# Tuning an antibody Fv against a plasmid stabilization system protein

The starting design was an antibody Fv lying across a mostly helical face of a plasmid stabilization system protein from Alphaproteobacteria. Its light chain supplied most of the hydrophobic packing, while its heavy chain made mainly polar contacts.

Target: MTYRIIFSPEAEEDLIGIYRFVSQRSGRDLALGYVQRIEAYCRGFATFPKRGTCRDDLAPNTRLVGFERRVMIAFHIDGDLVVFDRILYGGRSLDRLSDDED

Starting design: VH: QVQLVQSGAEVKKPGASVKVSCKASGYTFTSYWINWVRQAPRQGLEWMGMIDPGDGNTRYAQKFKDRVTMTRDTSTSTVYMELSSLRSEDTAVYYCARNGPPDIIDGMDYWGQGTLVTVSS VL: DIVMTQTPLSLSVTPGQPASISCRSSESVNLLGLVDYLYWYLHKPGQPPQLLIYLASNRFSGVPDRFSGSGSGTDFTLKISRVEAEDVGVYYCMQGLKEPDTFGGGTKVEIK

Predicted starting complex, target first:
């Protein structure tokens, strides 16, 4: 049973932002490796995607999972899709998960 | 309105050091990294490294890391590049270049006029 | 280091005619399939390099719309729809994804 992995436009911008933020502090090579690991972790949800904590209180059908203590990942499962909604770095607030941010 | 103004041409002997300055104006100096790029005669452009004027953090190309030092003075909005143990191969025009906004350009946008450094015996 | 290879090495162009410059990188300069860290510069005689195109396809402020960039991953093109006398100089591509930043060898554009 294999799911298709989708990154929302907001999650894509979140990844680019993490790259830019980390590269300013730690250099581009470390930043690139870091965001590649985040992406790889997300793509691993193609199998057994029902991970993390259910947070329907934040948005319908939403799950949260952490990555390496500094990244919080919000996603939902829609049929055979795993949709990554946000990828937040540095302890950003969870109360801003909704699409009305765009 | 963004302007980078570099110090004047220098003539040096092999083994000496040179320190080139780059004074920034027209923007918030501490918010944008400054790169140094050189061009030897009849050659292409070569990146040497960069400095964050906000905290003084530096990144150097491996080729130059043992001979280059970049510093800044926030009170004068000026960055400096010092290259030591000069050789004839270091004869080049040295440019400073600002990185543009990281959320838009995220690369070099405005360049200084260049500083010719000639290394000859 | 990512090697940037430009072709041709030089162009001699009749005024008003198009020009096209190719840039290829030894590794992808695309971040996660999302944005290409590819830049085009023009180095006119007696002037500092000036930015033309950032992130593969975006014209920098003040750059005429006859300049356009395209491509992705490892294969990029700068096009000038109608070359003018003021476009003479050496054109460089540059990648900004991995340190060190690296430039192509340059393409000299002349008016014939």
């Amino acid at each position: 049973m294999t799911y298709r992995i989708i990154f929302s436009p907001e999650a894509e911008e979140d990844l680019i932002g993490i790259y830019r933020f980390v590269s300013q502090r730690s250099g581009r090579d470390l930043a690139l490796g870091y965001v590649q690991r985040i992406e790889a972790y997300c793509r691993g949800f193609a199998t057994f995607p029902k991970r993390g904590t259910c947070r329907d209180d934040l948005a319908p059908n939403t799950r949260l999972v952490g990555f390496e203590r500094r990244v919080m990942i919000a996603f939902h499962i829609d049929g055979d899709l795993v949709v990554f909604d946000r990828i937040l770095y540095g302890g950003r607030s969870l109360d801003r998960l909704s699409d009305d941010e765009d | 309105q963004v302007q980078l103004v570099q110090s004047g041409a220098e003539v040096k002997k092999p083994g000496a050091s040179v320190k080139v300055s780059c004074k920034a104006s027209g923007y918030t100096f501490t918010s944008y990294w400054i790169n140094w790029v050189r061009q030897a005669p009849r050659q292409g452009l070569e990146w040497m490294g960069m400095i964050d004027p906000g905290d003084g953090n530096t990144r150097y190309a491996q080729k130059f890391k043992d001979r280059v030092t970049m510093t800044r003075d926030t009170s004068t909005s000026t960055v400096y590049m010092e290259l030591s143990s000069l050789r004839s191969e270091d004869t080049a025009v040295y440019y400073c270049a600002r990185n543009g906004p990281p959320d838009i350009i995220d690369g070099m946008d405005y360049w200084g006029q260049g500083t010719l450094v000639t290394v000859s015996s | 280091d990512i090697v940037m290879t430009q072709t041709p090495l030089s162009l001699s162009v009749t005024p008003g005619q198009p020009a096209s410059i190719s840039c290829r990188s030894s590794e992808s300069v695309n971040l996660l399939g999302l944005v290409d860290y590819l830049y085009w510069y023009l180095h006119k005689p007696g002037q500092p390099p000036q930015l033309l195109i950032y992130l593969a396809s975006n014209r920098f402020s003040g750059v005429p719309d006859r300049f356009s960039g395209s491509g992705s991953g490892t294969d990029f093109t700068l096009k000038i729809s109608r070359v003018e006398a003021e476009d003479v100089g050496v054109y460089y591509c540059m990648q900004g994804l991995k340190e060190p930043d690296t430039f192509g060898g340059g393409t000299k554009v002349e008016i014939k």

All structures and binding changes here were computed, not measured. Numbering runs sequentially along each chain. Each candidate was built from, and compared with, the best design so far, called the reference.

## The light-chain loops and their surroundings

The first candidate combined heavy-chain Asn57→Arg with light-chain Tyr37→Leu/Leu55→Asn. Tyr37 lay against target Tyr19 and hydrogen-bonded to target Arg20, while Asn57 and Leu55 grazed target Arg25 and Arg20, respectively. The predicted affinity roughly equalled that of the reference, which stayed. Leu37 kept the Tyr19 contact, and Arg20 lost its salt bridge to heavy-chain Asp106 but found new backbone partners. Arg57 bonded to the Arg25 backbone, a gain perhaps offset by their like charges.

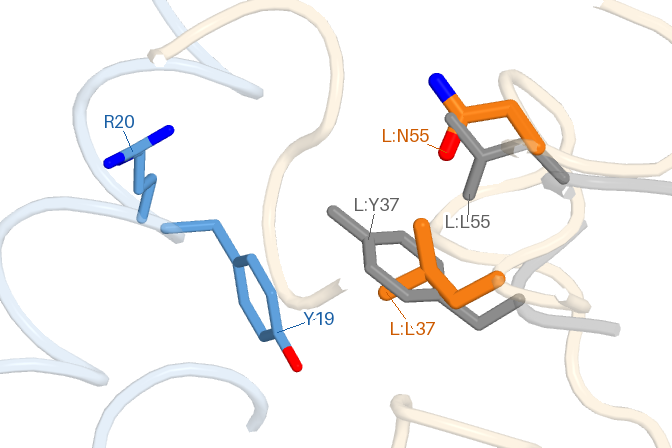
Light-chain Tyr37→Leu/Leu55→Asn near target Tyr19 and Arg20, with old side chains gray, new ones orange and target residues blue. Each close-up shows one of several predicted models, with close polar atoms joined by dashes; the text follows the consensus of the predictions, so the two can differ.

Next came light-chain Leu32→His/Glu99→Gln. The leucine sat among target Leu15, Val35, Gln36 and Glu39, and the glutamate formed a salt bridge with target Arg28. Predicted affinity stood far below the reference's. No reliable pose emerged, but a polar ring on a greasy patch and a lost charge were both plausible causes.

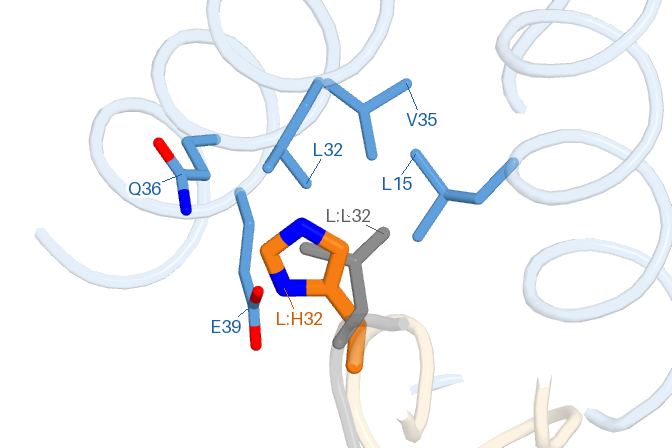
Light-chain Leu32→His beside target Leu15, Leu32, Val35, Gln36 and Glu39.

Light-chain Leu97→Phe/Glu99→Phe replaced that same glutamate and a leucine resting on target Tyr19 and Leu32. Modelled binding worsened sharply. The complex could not be placed with confidence, so crowding and the missing salt bridge were only guesses.

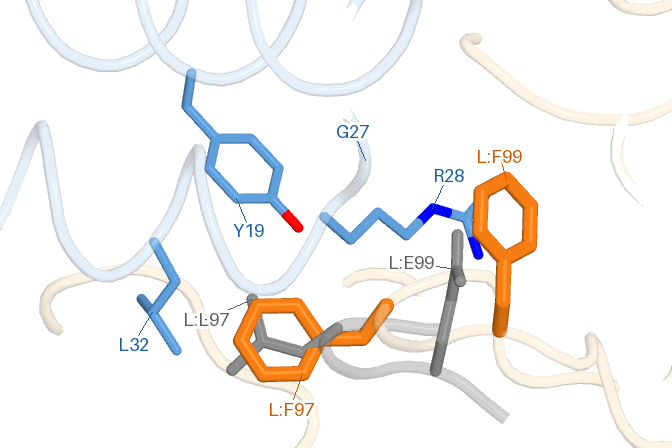
Light-chain Leu97→Phe/Glu99→Phe with target Tyr19, Gly27, Arg28 and Leu32.

Light-chain Leu32→Tyr/Leu97→Ile/Asp101→Gln changed both of those leucines and a second acid paired with target Arg28. My read of the prediction: probably a large loss in affinity. The pose was uncertain, and reshaped packing could not be separated from lost charge.

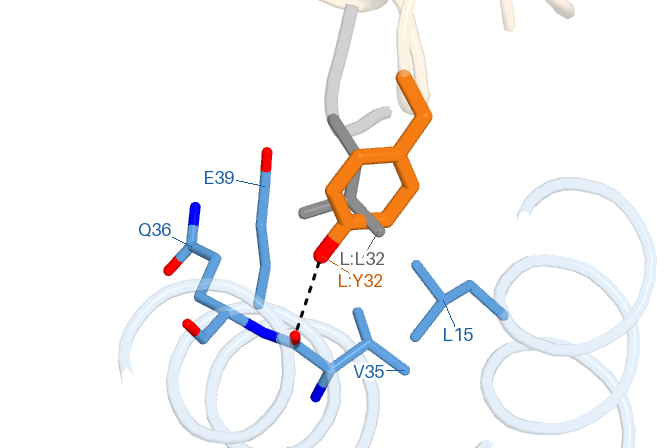
Light-chain Leu32→Tyr among target Leu15, Val35, Gln36 and Glu39.

In light-chain Leu31→Val/Leu34→Arg, the first leucine had covered target Ile16 and Tyr19, the second target Glu12 and Ile16. Introducing the pair was predicted to lower binding greatly, and left no dependable pose. Valine may have been too short, or arginine too polar for Ile16 despite the neighbouring acid.

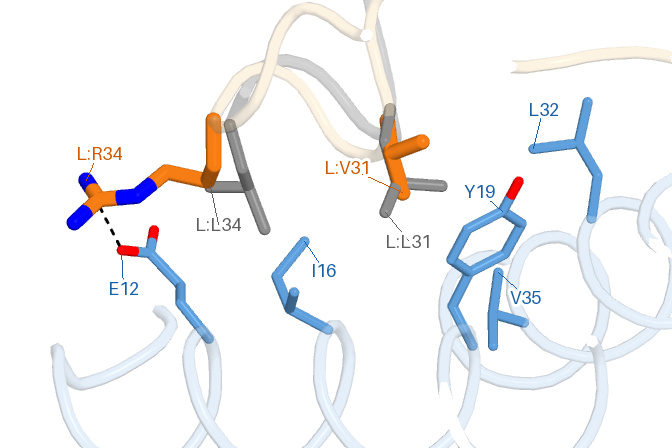
Light-chain Leu31→Val/Leu34→Arg facing target Glu12, Ile16, Tyr19, Leu32 and Val35.

Light-chain Tyr37→Leu/Asp101→Trp altered the tyrosine at target Tyr19 and Arg20 and the aspartate at target Arg28. The computed affinity trailed the reference's by a wide margin, with no trustworthy pose. Since Leu37 had been tolerated earlier, the bulky tryptophan was the likelier cause.

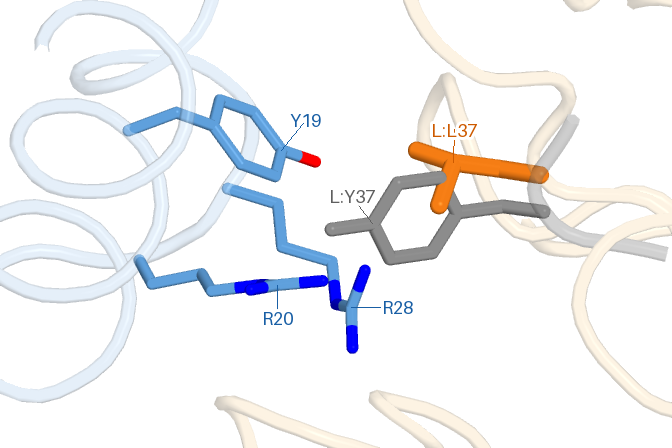
Light-chain Tyr37→Leu near target Tyr19, Arg20 and Arg28.

## CDR-H1 and target Gln24

Heavy-chain Trp33→Ser/Asp103→Pro came with light-chain Leu55→Ile. Trp33 both pressed against and hydrogen-bonded to target Gln24, while the other two only brushed target Arg20. Predicted affinity stood below the reference's. Ser33 kept the hydrogen bond but lost the packing, and heavy-chain Pro102 lost its backbone bond to Arg20. New contacts, including a salt bridge from heavy-chain Asp55 to target Arg25, apparently did not compensate.

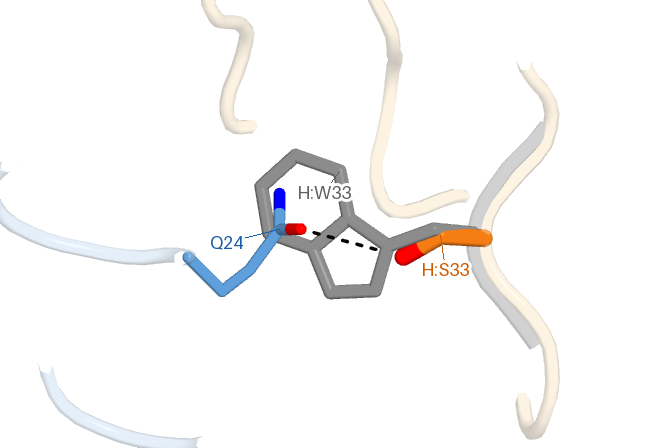
Heavy-chain Trp33→Ser at target Gln24, with the old binder laid onto the new pose.

Heavy-chain Trp33→His, again at target Gln24, was paired with light-chain Leu97→Trp, at target Tyr19 and Leu32. Modelled binding worsened severely, and the pose was unresolved. Every candidate altering Leu97 had fared badly, hinting at a snug site, although none changed it alone.

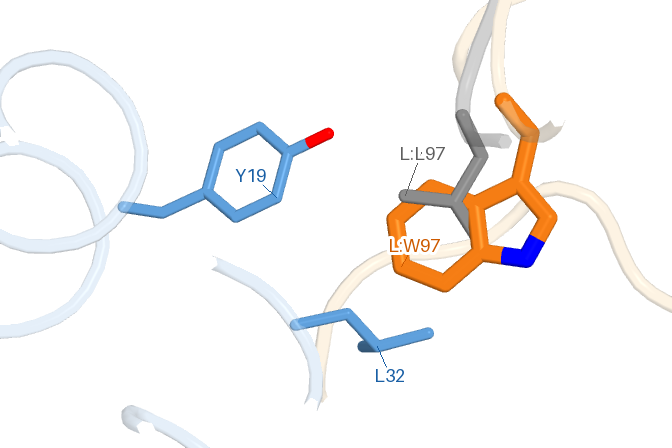
Light-chain Leu97→Trp against target Tyr19 and Leu32.

## CDR-L1 and the two CDR3 loops

Light-chain Leu34→Trp/Glu99→Asp changed the leucine on target Glu12 and Ile16 and the glutamate on target Arg28. My read of this prediction: probably a gain in affinity, and the candidate became the reference. Trp34 kept the old contacts and also reached target Phe7 and Leu15, Asp99 preserved the salt bridge, and heavy-chain Arg59 gained a bond to the backbone of target Ser23. Wider hydrophobic coverage seemed the likely reason, though neither swap was tested alone.

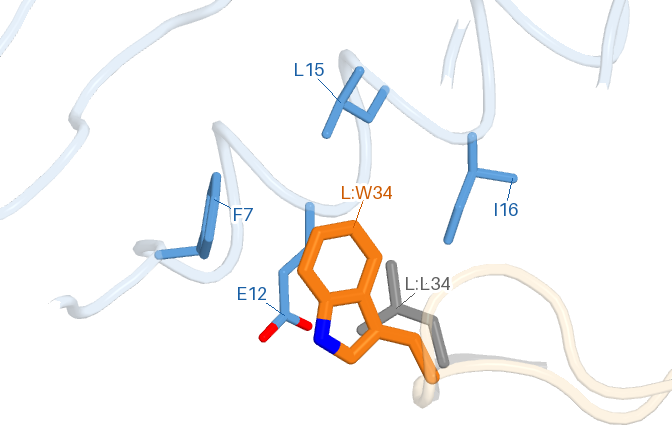
Light-chain Leu34→Trp with target Phe7, Glu12, Leu15 and Ile16.

Heavy-chain Asp103→Asn/Met108→Ile involved an aspartate that skimmed target Arg20 and a methionine with no lasting target contact. Introducing them was predicted to raise binding, so both were carried forward. Asn103 still only skimmed Arg20 and Ile108 stayed off the target, so the contacts did not explain the gain.

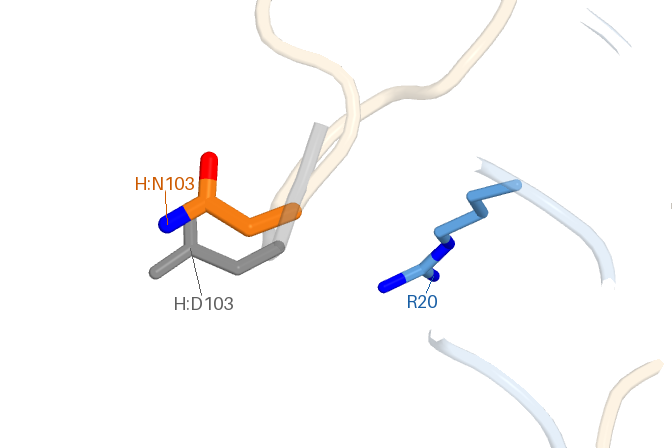
Heavy-chain Asp103→Asn near target Arg20.

Light-chain Leu31→His/Asp99→Leu replaced the leucine on target Ile16 and Tyr19 and the acid holding target Arg28 by side chain and backbone. The expected affinity fell far short of the reference's. No credible pose remained, but each swap plausibly had the opposite polarity to what its site favored.

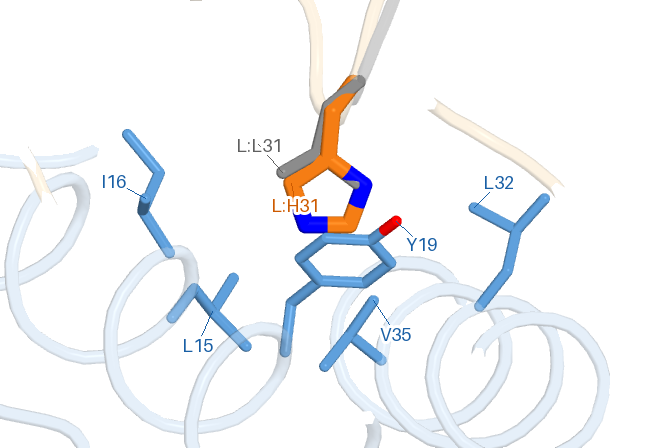
Light-chain Leu31→His, laid onto the earlier pose, with target Leu15, Ile16, Tyr19, Leu32 and Val35.

Heavy-chain Asn99→Leu joined light-chain Tyr37→Leu/Asp101→Leu. The asparagine hardly reached target Arg28, the aspartate formed a salt bridge with it, and the tyrosine engaged target Tyr19 and Arg20. Predicted affinity stood above the reference's, and this candidate took its place. Heavy-chain Leu99 settled against target Gln24, light-chain Leu37 against Tyr19, and light-chain Leu101 against Arg28. In the heavy chain, Asp106 gave up its salt bridge to Arg20, Gly100 gained a backbone bond to that arginine, and Ile105 reached target Ile16. The combined repacking seemingly outweighed the lost polar contacts.

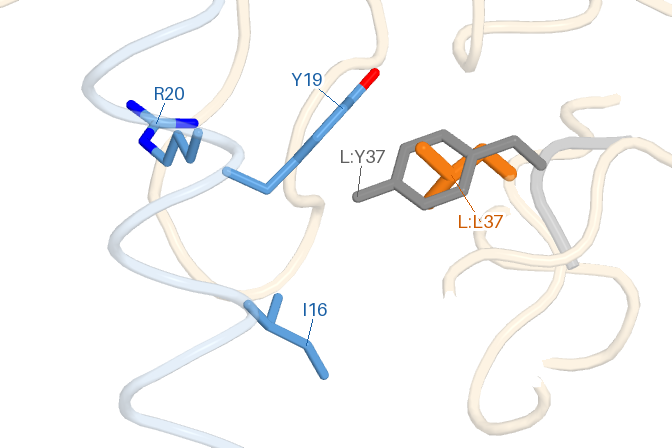
Light-chain Tyr37→Leu beside target Ile16, Tyr19 and Arg20.

Heavy-chain Pro102→Glu/Ile105→Gly came with light-chain Gly96→Phe. Pro102 leaned on target Arg20, Ile105 covered target Ile16 and Tyr19, and the Gly96 backbone bonded to target Tyr19 and Arg28. Computed binding worsened greatly. Glu102 touched Arg20 without forming a salt bridge, Gly105 lost the isoleucine's packing, and Phe96 held Arg28 but not the Tyr19 bond. A looser grip around Tyr19 probably contributed.

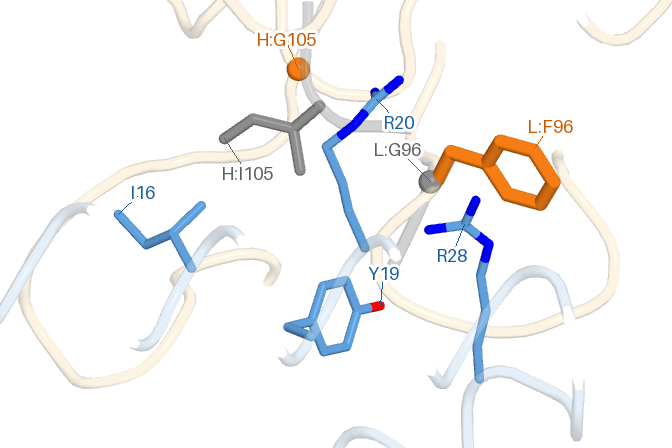
Light-chain Gly96→Phe and heavy-chain Ile105→Gly with target Ile16, Tyr19, Arg20 and Arg28.

## The target's turn and its flanking helices

Heavy-chain Arg59→Lys was combined with light-chain Asp99→Glu. Arg59 lay along target Arg25 and Ser26 and bonded to the Arg25 backbone, while Asp99 engaged target Arg28 and Asp29. My read of the prediction: probably a large loss in affinity. Lys59 made only glancing contacts, and Glu99 kept the salt bridge but lost the backbone hydrogen bonds. Glutamate had served in the starting design, which pointed toward the lysine, although the repacked interface may also have preferred the shorter acid.

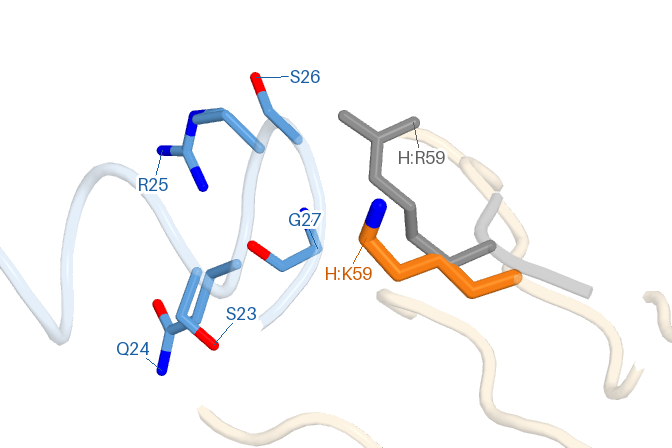
Heavy-chain Arg59→Lys along target Ser23, Gln24, Arg25, Ser26 and Gly27.

Light-chain Leu31→Pro/Val35→Ala/Leu97→Tyr changed two leucines resting on target Tyr19 and a valine that grazed target Ile16. Introducing them was predicted to lower binding steeply, with no convincing pose. Proline may have distorted CDR-L1, or tyrosine overfilled its site.

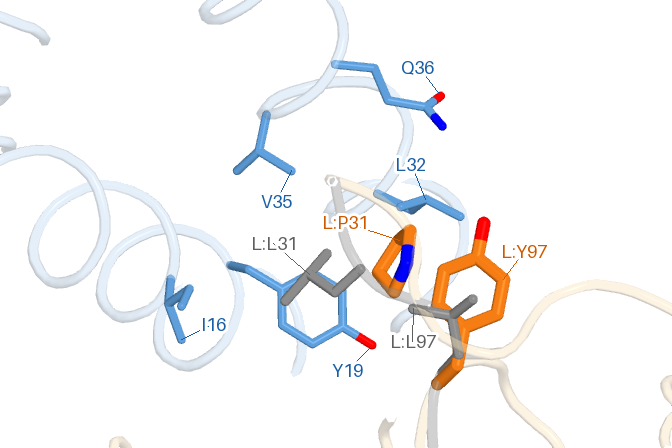
Light-chain Leu31→Pro/Leu97→Tyr, laid onto the earlier pose, with target Ile16, Tyr19, Leu32, Val35 and Gln36.

## The whole interface

The best design carried heavy-chain Asn99→Leu/Asp103→Asn/Met108→Ile and light-chain Leu34→Trp/Tyr37→Leu/Glu99→Asp/Asp101→Leu. It was predicted to bind far better than the start, with a confidently modelled interface.

Final design: VH: QVQLVQSGAEVKKPGASVKVSCKASGYTFTSYWINWVRQAPRQGLEWMGMIDPGDGNTRYAQKFKDRVTMTRDTSTSTVYMELSSLRSEDTAVYYCARLGPPNIIDGIDYWGQGTLVTVSS VL: DIVMTQTPLSLSVTPGQPASISCRSSESVNLLGWVDLLYWYLHKPGQPPQLLIYLASNRFSGVPDRFSGSGSGTDFTLKISRVEAEDVGVYYCMQGLKDPLTFGGGTKVEIK

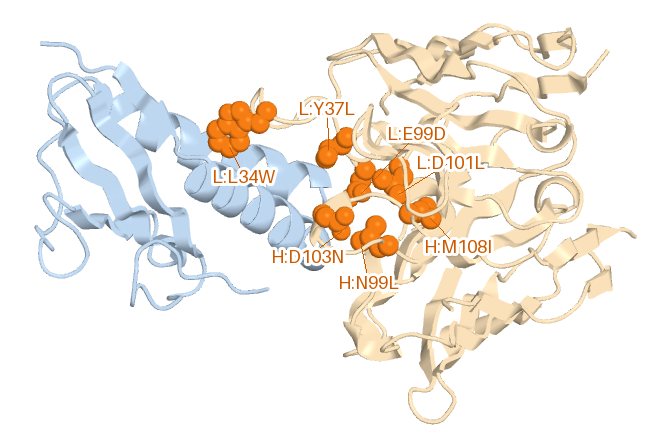
The final complex, with the target pale blue, the binder pale orange and side chains that differ from the start as orange spheres.

The predictions favored hydrophobic cover over the target's helices: leucines at light-chain 31, 32 and 97, tryptophan at light-chain 34 reaching target Phe7, and heavy-chain Ile105 over target Ile16 and Tyr19. Leucines at heavy-chain 99 and light-chain 37 and 101 were favored as a set.

Among the polar contacts, they favored acids beside target Arg28 (light-chain Asp99 and heavy-chain Asp106), CDR-H3 backbone bonds to target Arg20, heavy-chain Trp33 on target Gln24, and heavy-chain Arg59 at the turn.

They disfavored candidates that replaced light-chain Leu31, Leu32 or Leu97, removed the acid at light-chain 99, or put aromatic rings into CDR-L3. Even conservative swaps could accompany large predicted losses. Because swaps always came in groups, these preferences for individual positions remain inferences.